Designing an antibody against a nitrite reductase small subunit

The antibody covered a patch of strands and loops where exposed aromatic and aliphatic side chains lay between an acidic edge and a group of histidines and arginines. This surface belonged to the small subunit of assimilatory nitrite reductase [NAD(P)H] from Planctomycetia.

Target sequence: MGEWRYLCRVDEVPEGRGRTVDAAGARLAVVRDGEIVAVFFDRCPHAGGSLGSGWIEEGELLCPLHRWRFRLRDGRCTTMPGSSANLVESRVEGGEVWGRIGEG

Starting antibody Fv: VH: QVQLPESGPRLVKPSETLSLTCSVSGESISNKYVYWTWIRQHPGKGLEWIGNIYFDGITFYSPSLKTRLTISIDTSKNQFYLRLNSATAADTAVYYCARTGAEKGGNGYIYDGVDVWGQGTTVTVSS VL: DIVMTQSPLSLPVTPGEPASISCRSSQSRRSKYPSRFLDWYLQKPGQSPQLLIYLISNRASGVPDRFSGSGSGTYFTLKISRVEAEDVGVYYCMQGTSTTDTFGQGTKVEIK

The two are predicted to dock like this:
């Protein structure tokens, strides 16, 4: 159970890439692939690489440390099935990205 | 300084297993930010990636070698290994072990390429 | 399977002149974003390869600033602003995916 928090504006997220945002005591990755915006906790589940410093290839987010790939829709890892990035519930309103964060 | 000497038999008979050891010094092989890599170079030709192994034992292999290839790690000896089954003359090459490294950035560690290379060891596959 | 195609394969140079080497990836054009995992390596005569550039344009530690990398889409370039005699050797690009790495064929740079 979490509260909606403003994270950043959509235009502050580079196309096909991400940025990191600190909110509610957590570091988050906000990534953009065209009209699709996804939010994750920043830490890659493999070895802790920064997902917000990563980029999009073929509609998936790549961790810049070890190049593991994650689906934007549900965070599932396609490089090693059975692993997942931590997806944060998000929405875009009026050009602003909001995330639901509760455990911070 | 990190050093990656390769060792193993320099002559391998056809159909036998090519086996090499990389001994890592100056760094723990369990470093989660880097991964360990085998690369080879055929006589008079370019570089060919063989495969990687991560601190947790996960491996990725060249598709062309995958069916004959095993890369493994022994953290107690600070070593990683290459085994290539069913060797042929086409496997004659200089074999390098290497580290694919990482650099600390503002948001954590980021890939910085194959930044440490062994000196290479020549393996000849000949009857 | 990604194929990395380098051009030229042989590059005779005169010291003091600029040099340019290109690398093109066969990676699918379905992706609207270029792959960022593209490195450049130099193998000097009789030596192991050494990293020059990683992630398209970042110079590795100790690499002189006469070396620069750039690229977009599937086309990448290494430039040497003024070639020195110590720059001779074979240059390789390498592109990585999440599971594989692929080297180009190499470009031999030598003094005319």
């Amino acid at each position: 159970m979490g509260e909606w928090r403003y994270l950043c504006r959509v235009d502050e997220v580079p196309e096909g890439r991400g940025r990191t945002v600190d909110a509610a005591g957590a570091r988050l990755a906000v990534v953009r692939d065209g009209e699709i915006v996804a939010v994750f906790f920043d830490r890659c589940p493999h070895a802790g690489g920064s997902l917000g410093s990563g980029w999009i290839e073929e509609g998936e987010l790549l961790c810049p440390l070890h190049r593991w790939r994650f689906r934007l829709r549900d965070g599932r890892c396609t490089t090693m099935p059975g692993s997942s990035a931590n997806l944060v519930e998000s929405r875009v309103e009026g050009g602003e990205v909001w995330g639901r964060i509760g455990e911070g | 300084q990190v050093q990656l000497p390769e060792s193993g038999p320099r002559l391998v008979k056809p159909s036998e297993t090519l086996s090499l050891t990389c001994s890592v010094s100056g760094e723990s092989i369990s470093n989660k930010y880097v991964y360990w890599t085998w690369i080879r170079q055929h006589p008079g030709k370019g570089l060919e990636w063989i495969g990687n192994i991560y601190f947790d034992g996960i491996t990725f292999y060249s598709p062309s070698l995958k069916t004959r290839l095993t890369i493994s790690i022994d953290t107690s000896k600070n070593q990683f290994y290459l085994r290539l089954n069913s060797a042929t003359a086409a496997d004659t090459a200089v074999y390098y072990c290497a580290r694919t490294g990482a650099e600390k950035g503002g948001n954590g560690y980021i890939y910085d390429g194959v930044d440490v290379w062994g000196q290479g060891t020549t393996v000849t596959v000949s009857s | 399977d990604i194929v990395m195609t380098q051009s030229p394969l042989s590059l005779p140079v005169t010291p003091g002149e600029p040099a340019s080497i290109s690398c093109r990836s066969s990676q699918s054009r379905r992706s609207k974003y270029p792959s960022r995992f593209l490195d450049w390596y130099l193998q000097k005569p009789g030596q192991s390869p050494q990293l020059l550039i990683y992630l398209i344009s970042n110079r590795a530690s100790g690499v002189p600033d006469r070396f620069s990398g750039s690229g977009s889409g599937t086309y990448f370039t290494l430039k040497i602003s003024r070639v020195e005699a110590e720059d001779v050797g074979v240059y390789y690009c390498m592109q990585g995916t999440s599971t594989t790495d692929t080297f180009g064929q190499g470009t031999k740079v030598e003094i005319k």

Every structure and binding effect described here was computed, and none was measured. Numbering ran sequentially along each chain, with no antibody scheme. Antibody residues are marked heavy-chain or light-chain, and unmarked residues are the target's. Each candidate was built on, and compared with, the best so far: the working design.

1. The first candidate combined heavy-chain F60W and N107L with light-chain S31Y and D101W. The phenylalanine had rested on Thr79 and Met80, the asparagine had hydrogen-bonded to Thr20 and Ser53, the serine had touched Glu58, and the aspartate had paired with Arg67. It scored far below the starting design and gave no reliable pose. Trading polar partners for bulk may have hurt, but no single mutation could be blamed.

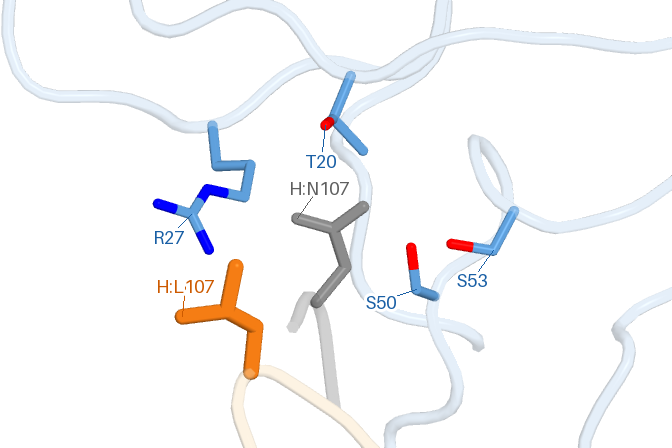
Heavy-chain N107L near Thr20, Arg27 and Ser53, with the old side chain gray, the new one orange and target residues blue. In every panel, a dashed line is a polar contact in that particular model; the text counts only contacts that most of the models share.

2. Next came light-chain Y33S and S98K. The tyrosine had hydrogen-bonded to Glu15 and Asp33 while lying against Gly16 and Ile56; the serine had nestled against Arg67, Arg69 and Thr79. By the score, this pair was far inferior. The antibody could not be placed with confidence, perhaps because a well-connected ring was gone, or because lysine brought positive charge toward arginines.

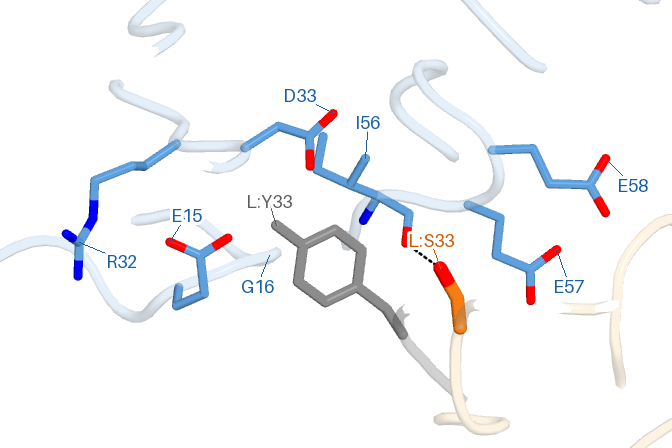
Light-chain Y33S beside target Glu15, Gly16, Asp33 and Ile56.

3. Light-chain S31Y and Y33M replaced the serine next to Glu58 and that same tyrosine at Glu15 and Asp33. The candidate scored far below the working design, with no dependable pose. Methionine could not reproduce the hydroxyl's hydrogen bonds, a plausible cost, although the added ring might also have interfered.

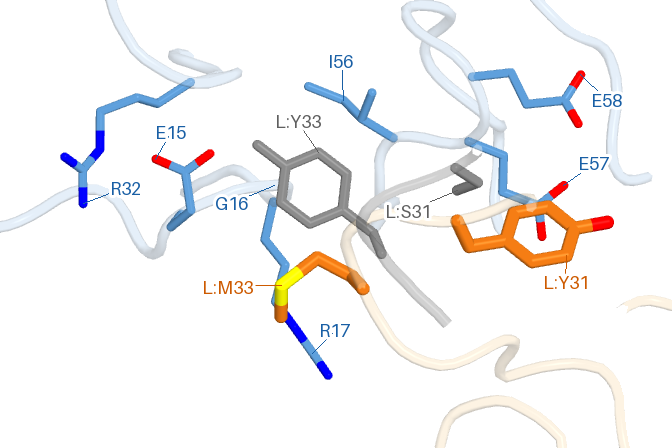
Light-chain Y33M and S31Y near target Glu15, Ile56 and Glu58.

4. Heavy-chain N107Y replaced the asparagine bonded to Thr20 and Ser53, while light-chain I56L changed a residue with no lasting target contact. This candidate scored above the start and became the working design. The tyrosine gave up those hydrogen bonds and lay against Thr20 and Arg27; the leucine found no steady partner. Broader packing by the ring was the likelier explanation, though neither mutation was tested alone.

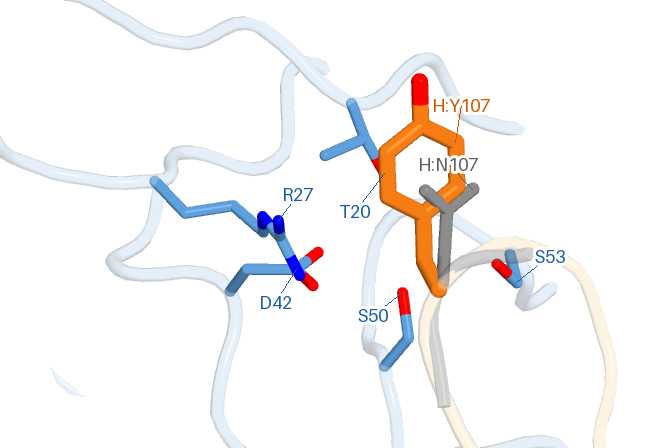
Heavy-chain N107Y beside target Thr20, Arg27 and Ser53.

5. Heavy-chain Y111G was paired with light-chain R36V. The tyrosine had touched Leu65 and shared a backbone hydrogen bond with Pro64. The arginine had leaned on Trp55 and made a backbone hydrogen bond to Glu57, close to the like-charged Arg17. The result was far inferior by the score, and no trustworthy pose emerged. Glycine may have loosened the third heavy-chain binding loop.

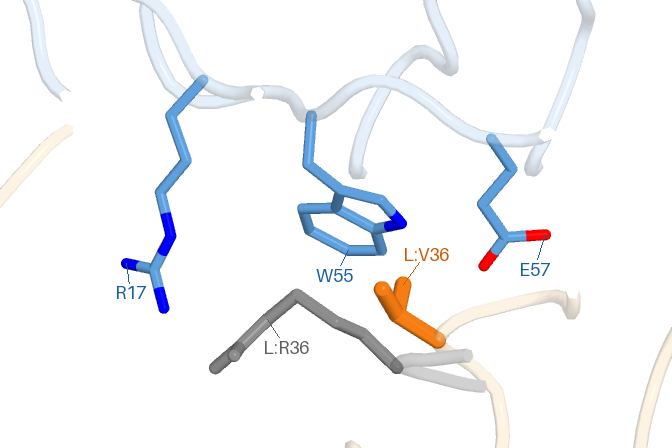
Light-chain R36V near target Arg17, Trp55 and Glu57.

6. Heavy-chain Y111G, at Pro64 and Leu65, was then joined by light-chain G96L, where glycine had only grazed Arg67. The combination scored far below the working design. The backbone bond to Pro64 survived and the leucine packed against Arg67, but the Leu65 contact vanished, as did hydrogen bonds from heavy-chain Lys32 to His66 and heavy-chain Asp56 to His46. Suspicion fell on the missing tyrosine ring, shared with the previous candidate.

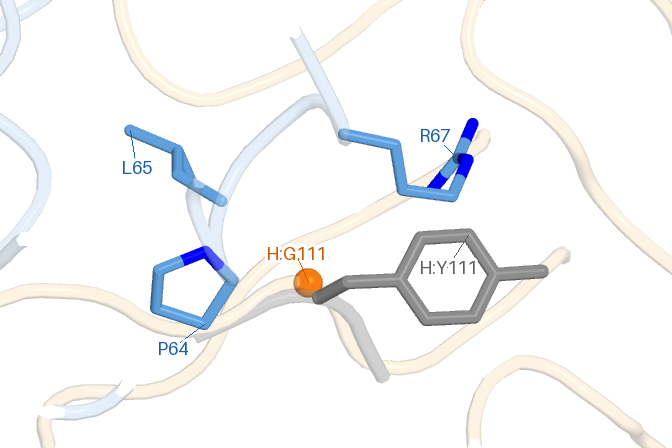
Heavy-chain Y111G beside target Pro64, Leu65 and Arg67.

7. This candidate carried heavy-chain F55Y and D56E with light-chain F37L and G96S. On the heavy chain, the phenylalanine had brushed His46 and Ala47, and the aspartate had hydrogen-bonded to His46. On the light chain, the phenylalanine had sat against Trp55, Leu62 and Arg67, which the glycine just reached. It proved far inferior by the score. With no reliable pose, thinner packing around Trp55 and Leu62 was only one possible cause.

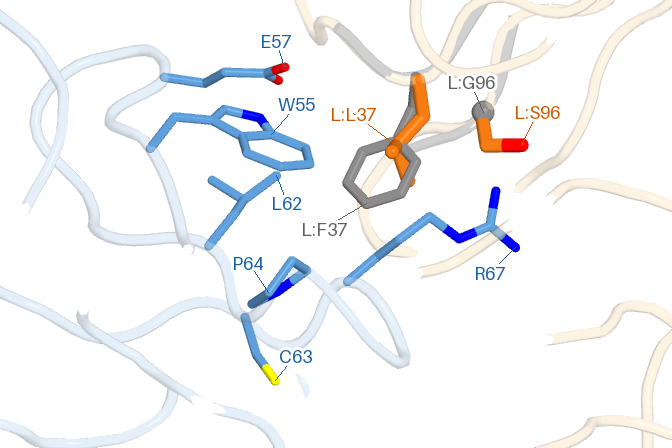
Light-chain F37L and G96S near target Trp55, Leu62 and Arg67.

8. Heavy-chain F55H came with light-chain R36V, N58K and G96L. The phenylalanine had skimmed His46 and Ala47, the arginine had met Trp55 and Glu57 near Arg17, the asparagine had lacked a steady contact, and the glycine had grazed Arg67. The candidate was superior by the score, and all four mutations were kept. Valine still touched Trp55 and leucine pressed against Arg67, while histidine and lysine had no stable partners. Less charge repulsion and fuller packing may have outweighed the lost bonds, including those from heavy-chain Lys32 to His66 and light-chain Asp101 to Arg67. This also pointed to heavy-chain Y111G as the trouble in candidates 5 and 6.

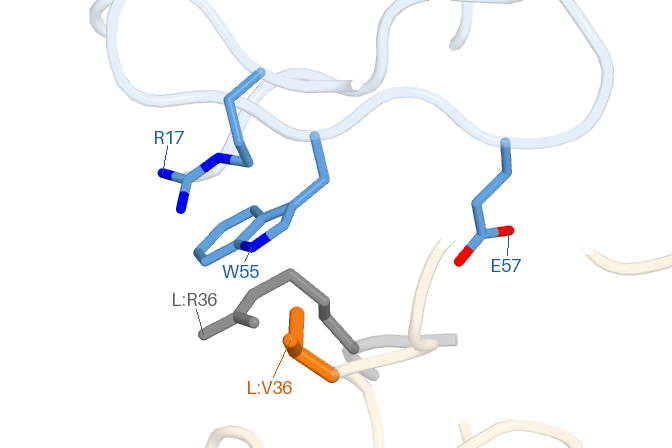
Light-chain R36V beside target Arg17, Trp55 and Glu57.

9. Heavy-chain Y33K changed a tyrosine with a backbone hydrogen bond to His66. Alongside it, light-chain S98A changed the serine against Arg67 and Arg69, now also hydrogen-bonded to Thr79. Together they scored far below the working design, leaving the pose uncertain. The missing serine hydroxyl may have mattered; a backbone contact alone did not explain any need for the tyrosine.

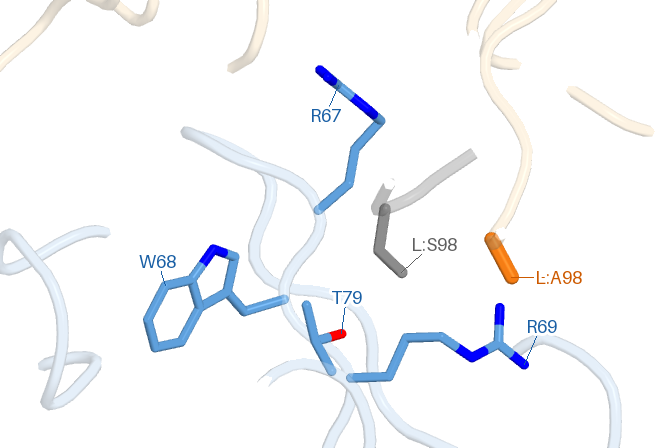
Light-chain S98A near target Arg67, Arg69 and Thr79.

10. Heavy-chain Y109L and light-chain R29Y replaced a tyrosine lightly touching Gly49 and Leu65 and an arginine salt-bridged to Glu57. By the score, the candidate was far inferior. No convincing pose remained, possibly because the acidic edge had lost a positive partner, though the tyrosine might also have supported its own loop.

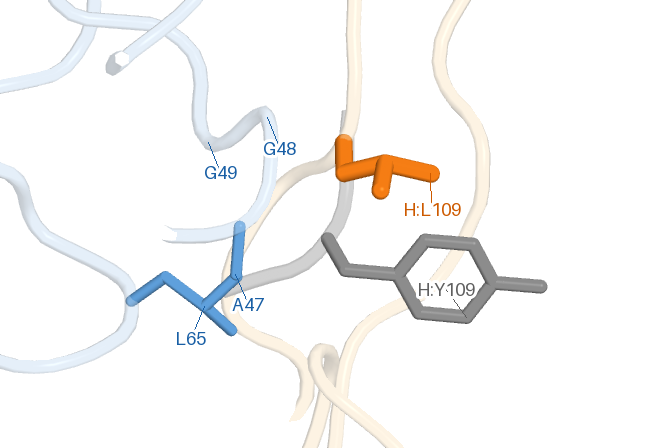
Heavy-chain Y109L beside target Gly49 and Leu65.

11. Heavy-chain Y107D and light-chain F37L exchanged two rings, the first against Thr20 and Arg27, the second against Trp55, Leu62 and Arg67. This scored below the working design. Aspartate hydrogen-bonded to Thr20 but no longer packed against Arg27, and leucine lost Leu62. Arg67 regained its salt bridge with light-chain Asp101 but lost its packing with light-chain Ser98. The polar gains apparently did not repay the lost packing.

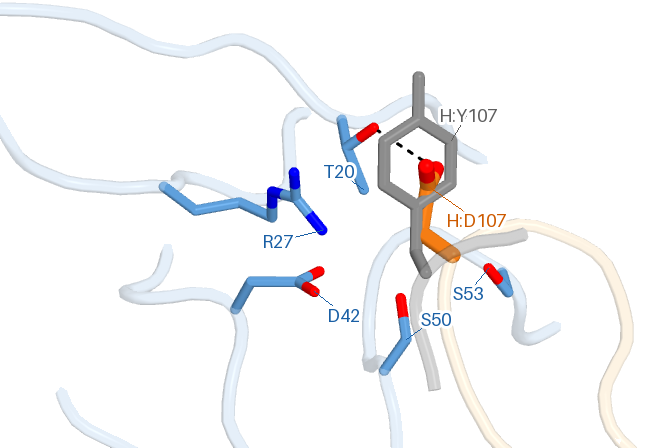
Heavy-chain Y107D near target Thr20, Arg27 and Asp42.

12. Heavy-chain F60W and Y107S altered the phenylalanine on Thr79 and Met80 and the tyrosine on Thr20 and Arg27. The pair scored far below the working design and could not be confidently positioned. Tryptophan, also present in candidate 1, may have been too large, but its effect could not be separated from losing the tyrosine.

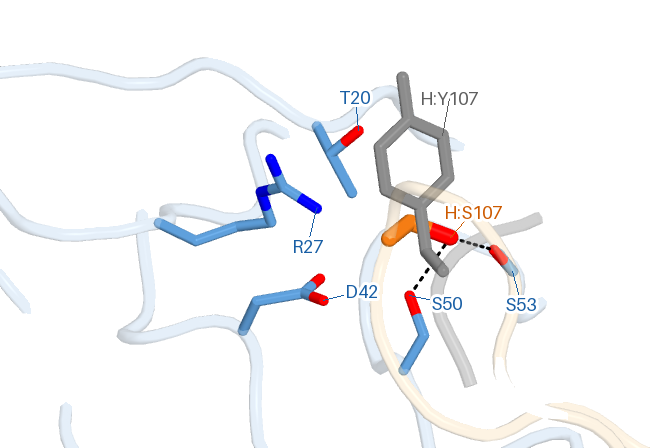
Heavy-chain Y107S beside target Thr20, Arg27 and Ser53.

13. Heavy-chain S30N and D56E changed a serine without a steady contact and an aspartate that by now scarcely reached His46. The candidate scored above the working design and replaced it. Glutamate hydrogen-bonded to His46, while asparagine had no lasting partner. The longer acid probably bridged the gap, although it was not tested alone.

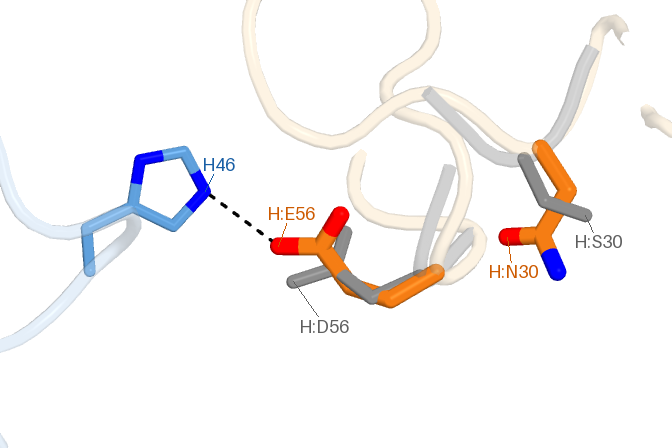
Heavy-chain D56E and S30N with target His46.

14. Light-chain S31T and L55F replaced a serine brushing Glu57 and Glu58 and a leucine resting on Trp55. This candidate was far inferior by the score. Phenylalanine reached both Trp55 and Pro64, and heavy-chain Tyr109 settled against Leu65, but threonine held no steady contact and light-chain Ser35 lost its hydrogen bond to Glu57. The extra packing may have come at the expense of fit along the acidic edge.

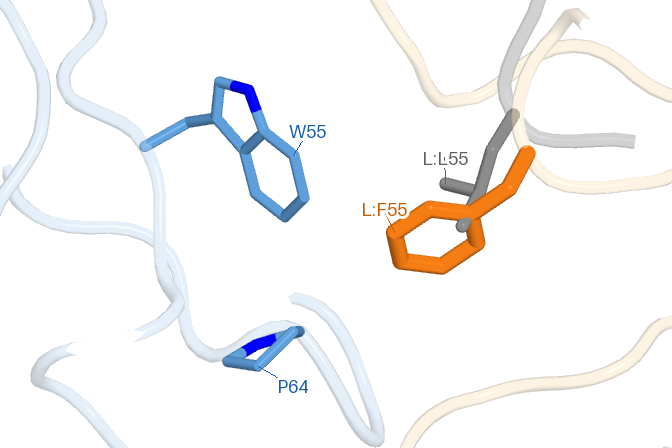
Light-chain L55F beside target Trp55 and Pro64.

Candidate 13 was the best overall, scoring far above the start with a confidently predicted interface. It carried heavy-chain S30N, F55H, D56E and N107Y, and light-chain R36V, I56L, N58K and G96L.

Final antibody Fv: VH: QVQLPESGPRLVKPSETLSLTCSVSGESINNKYVYWTWIRQHPGKGLEWIGNIYHEGITFYSPSLKTRLTISIDTSKNQFYLRLNSATAADTAVYYCARTGAEKGGYGYIYDGVDVWGQGTTVTVSS VL: DIVMTQSPLSLPVTPGEPASISCRSSQSRRSKYPSVFLDWYLQKPGQSPQLLIYLLSKRASGVPDRFSGSGSGTYFTLKISRVEAEDVGVYYCMQLTSTTDTFGQGTKVEIK

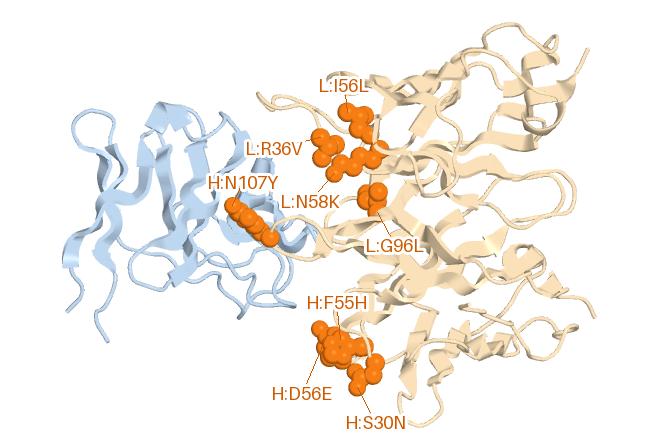
The whole final complex, with the target pale blue, the antibody pale orange and side chains that differ from the start as orange spheres.

So what did this target want? Because mutations came in groups, each preference remained an inference. The predictions favored rings at heavy-chain 107 against Thr20, heavy-chain 111 by Pro64 and Leu65, and light-chain 37 against Trp55 and Leu62. They favored aliphatic side chains at light-chain 36 and 55 around Trp55, and at light-chain 96 against Arg67. Along the acidic edge they favored light-chain Arg29, Tyr33 and Ser35, supplying positive charge or hydrogen bonds. Elsewhere they favored a long acid at heavy-chain 56 for His46 and a small hydroxyl at light-chain 98 for Thr79. They disfavored candidates that removed those rings, put glycine at heavy-chain 111, placed lysine beside Arg67 and Arg69, or enlarged heavy-chain Phe60, light-chain Ser31 or light-chain Leu55.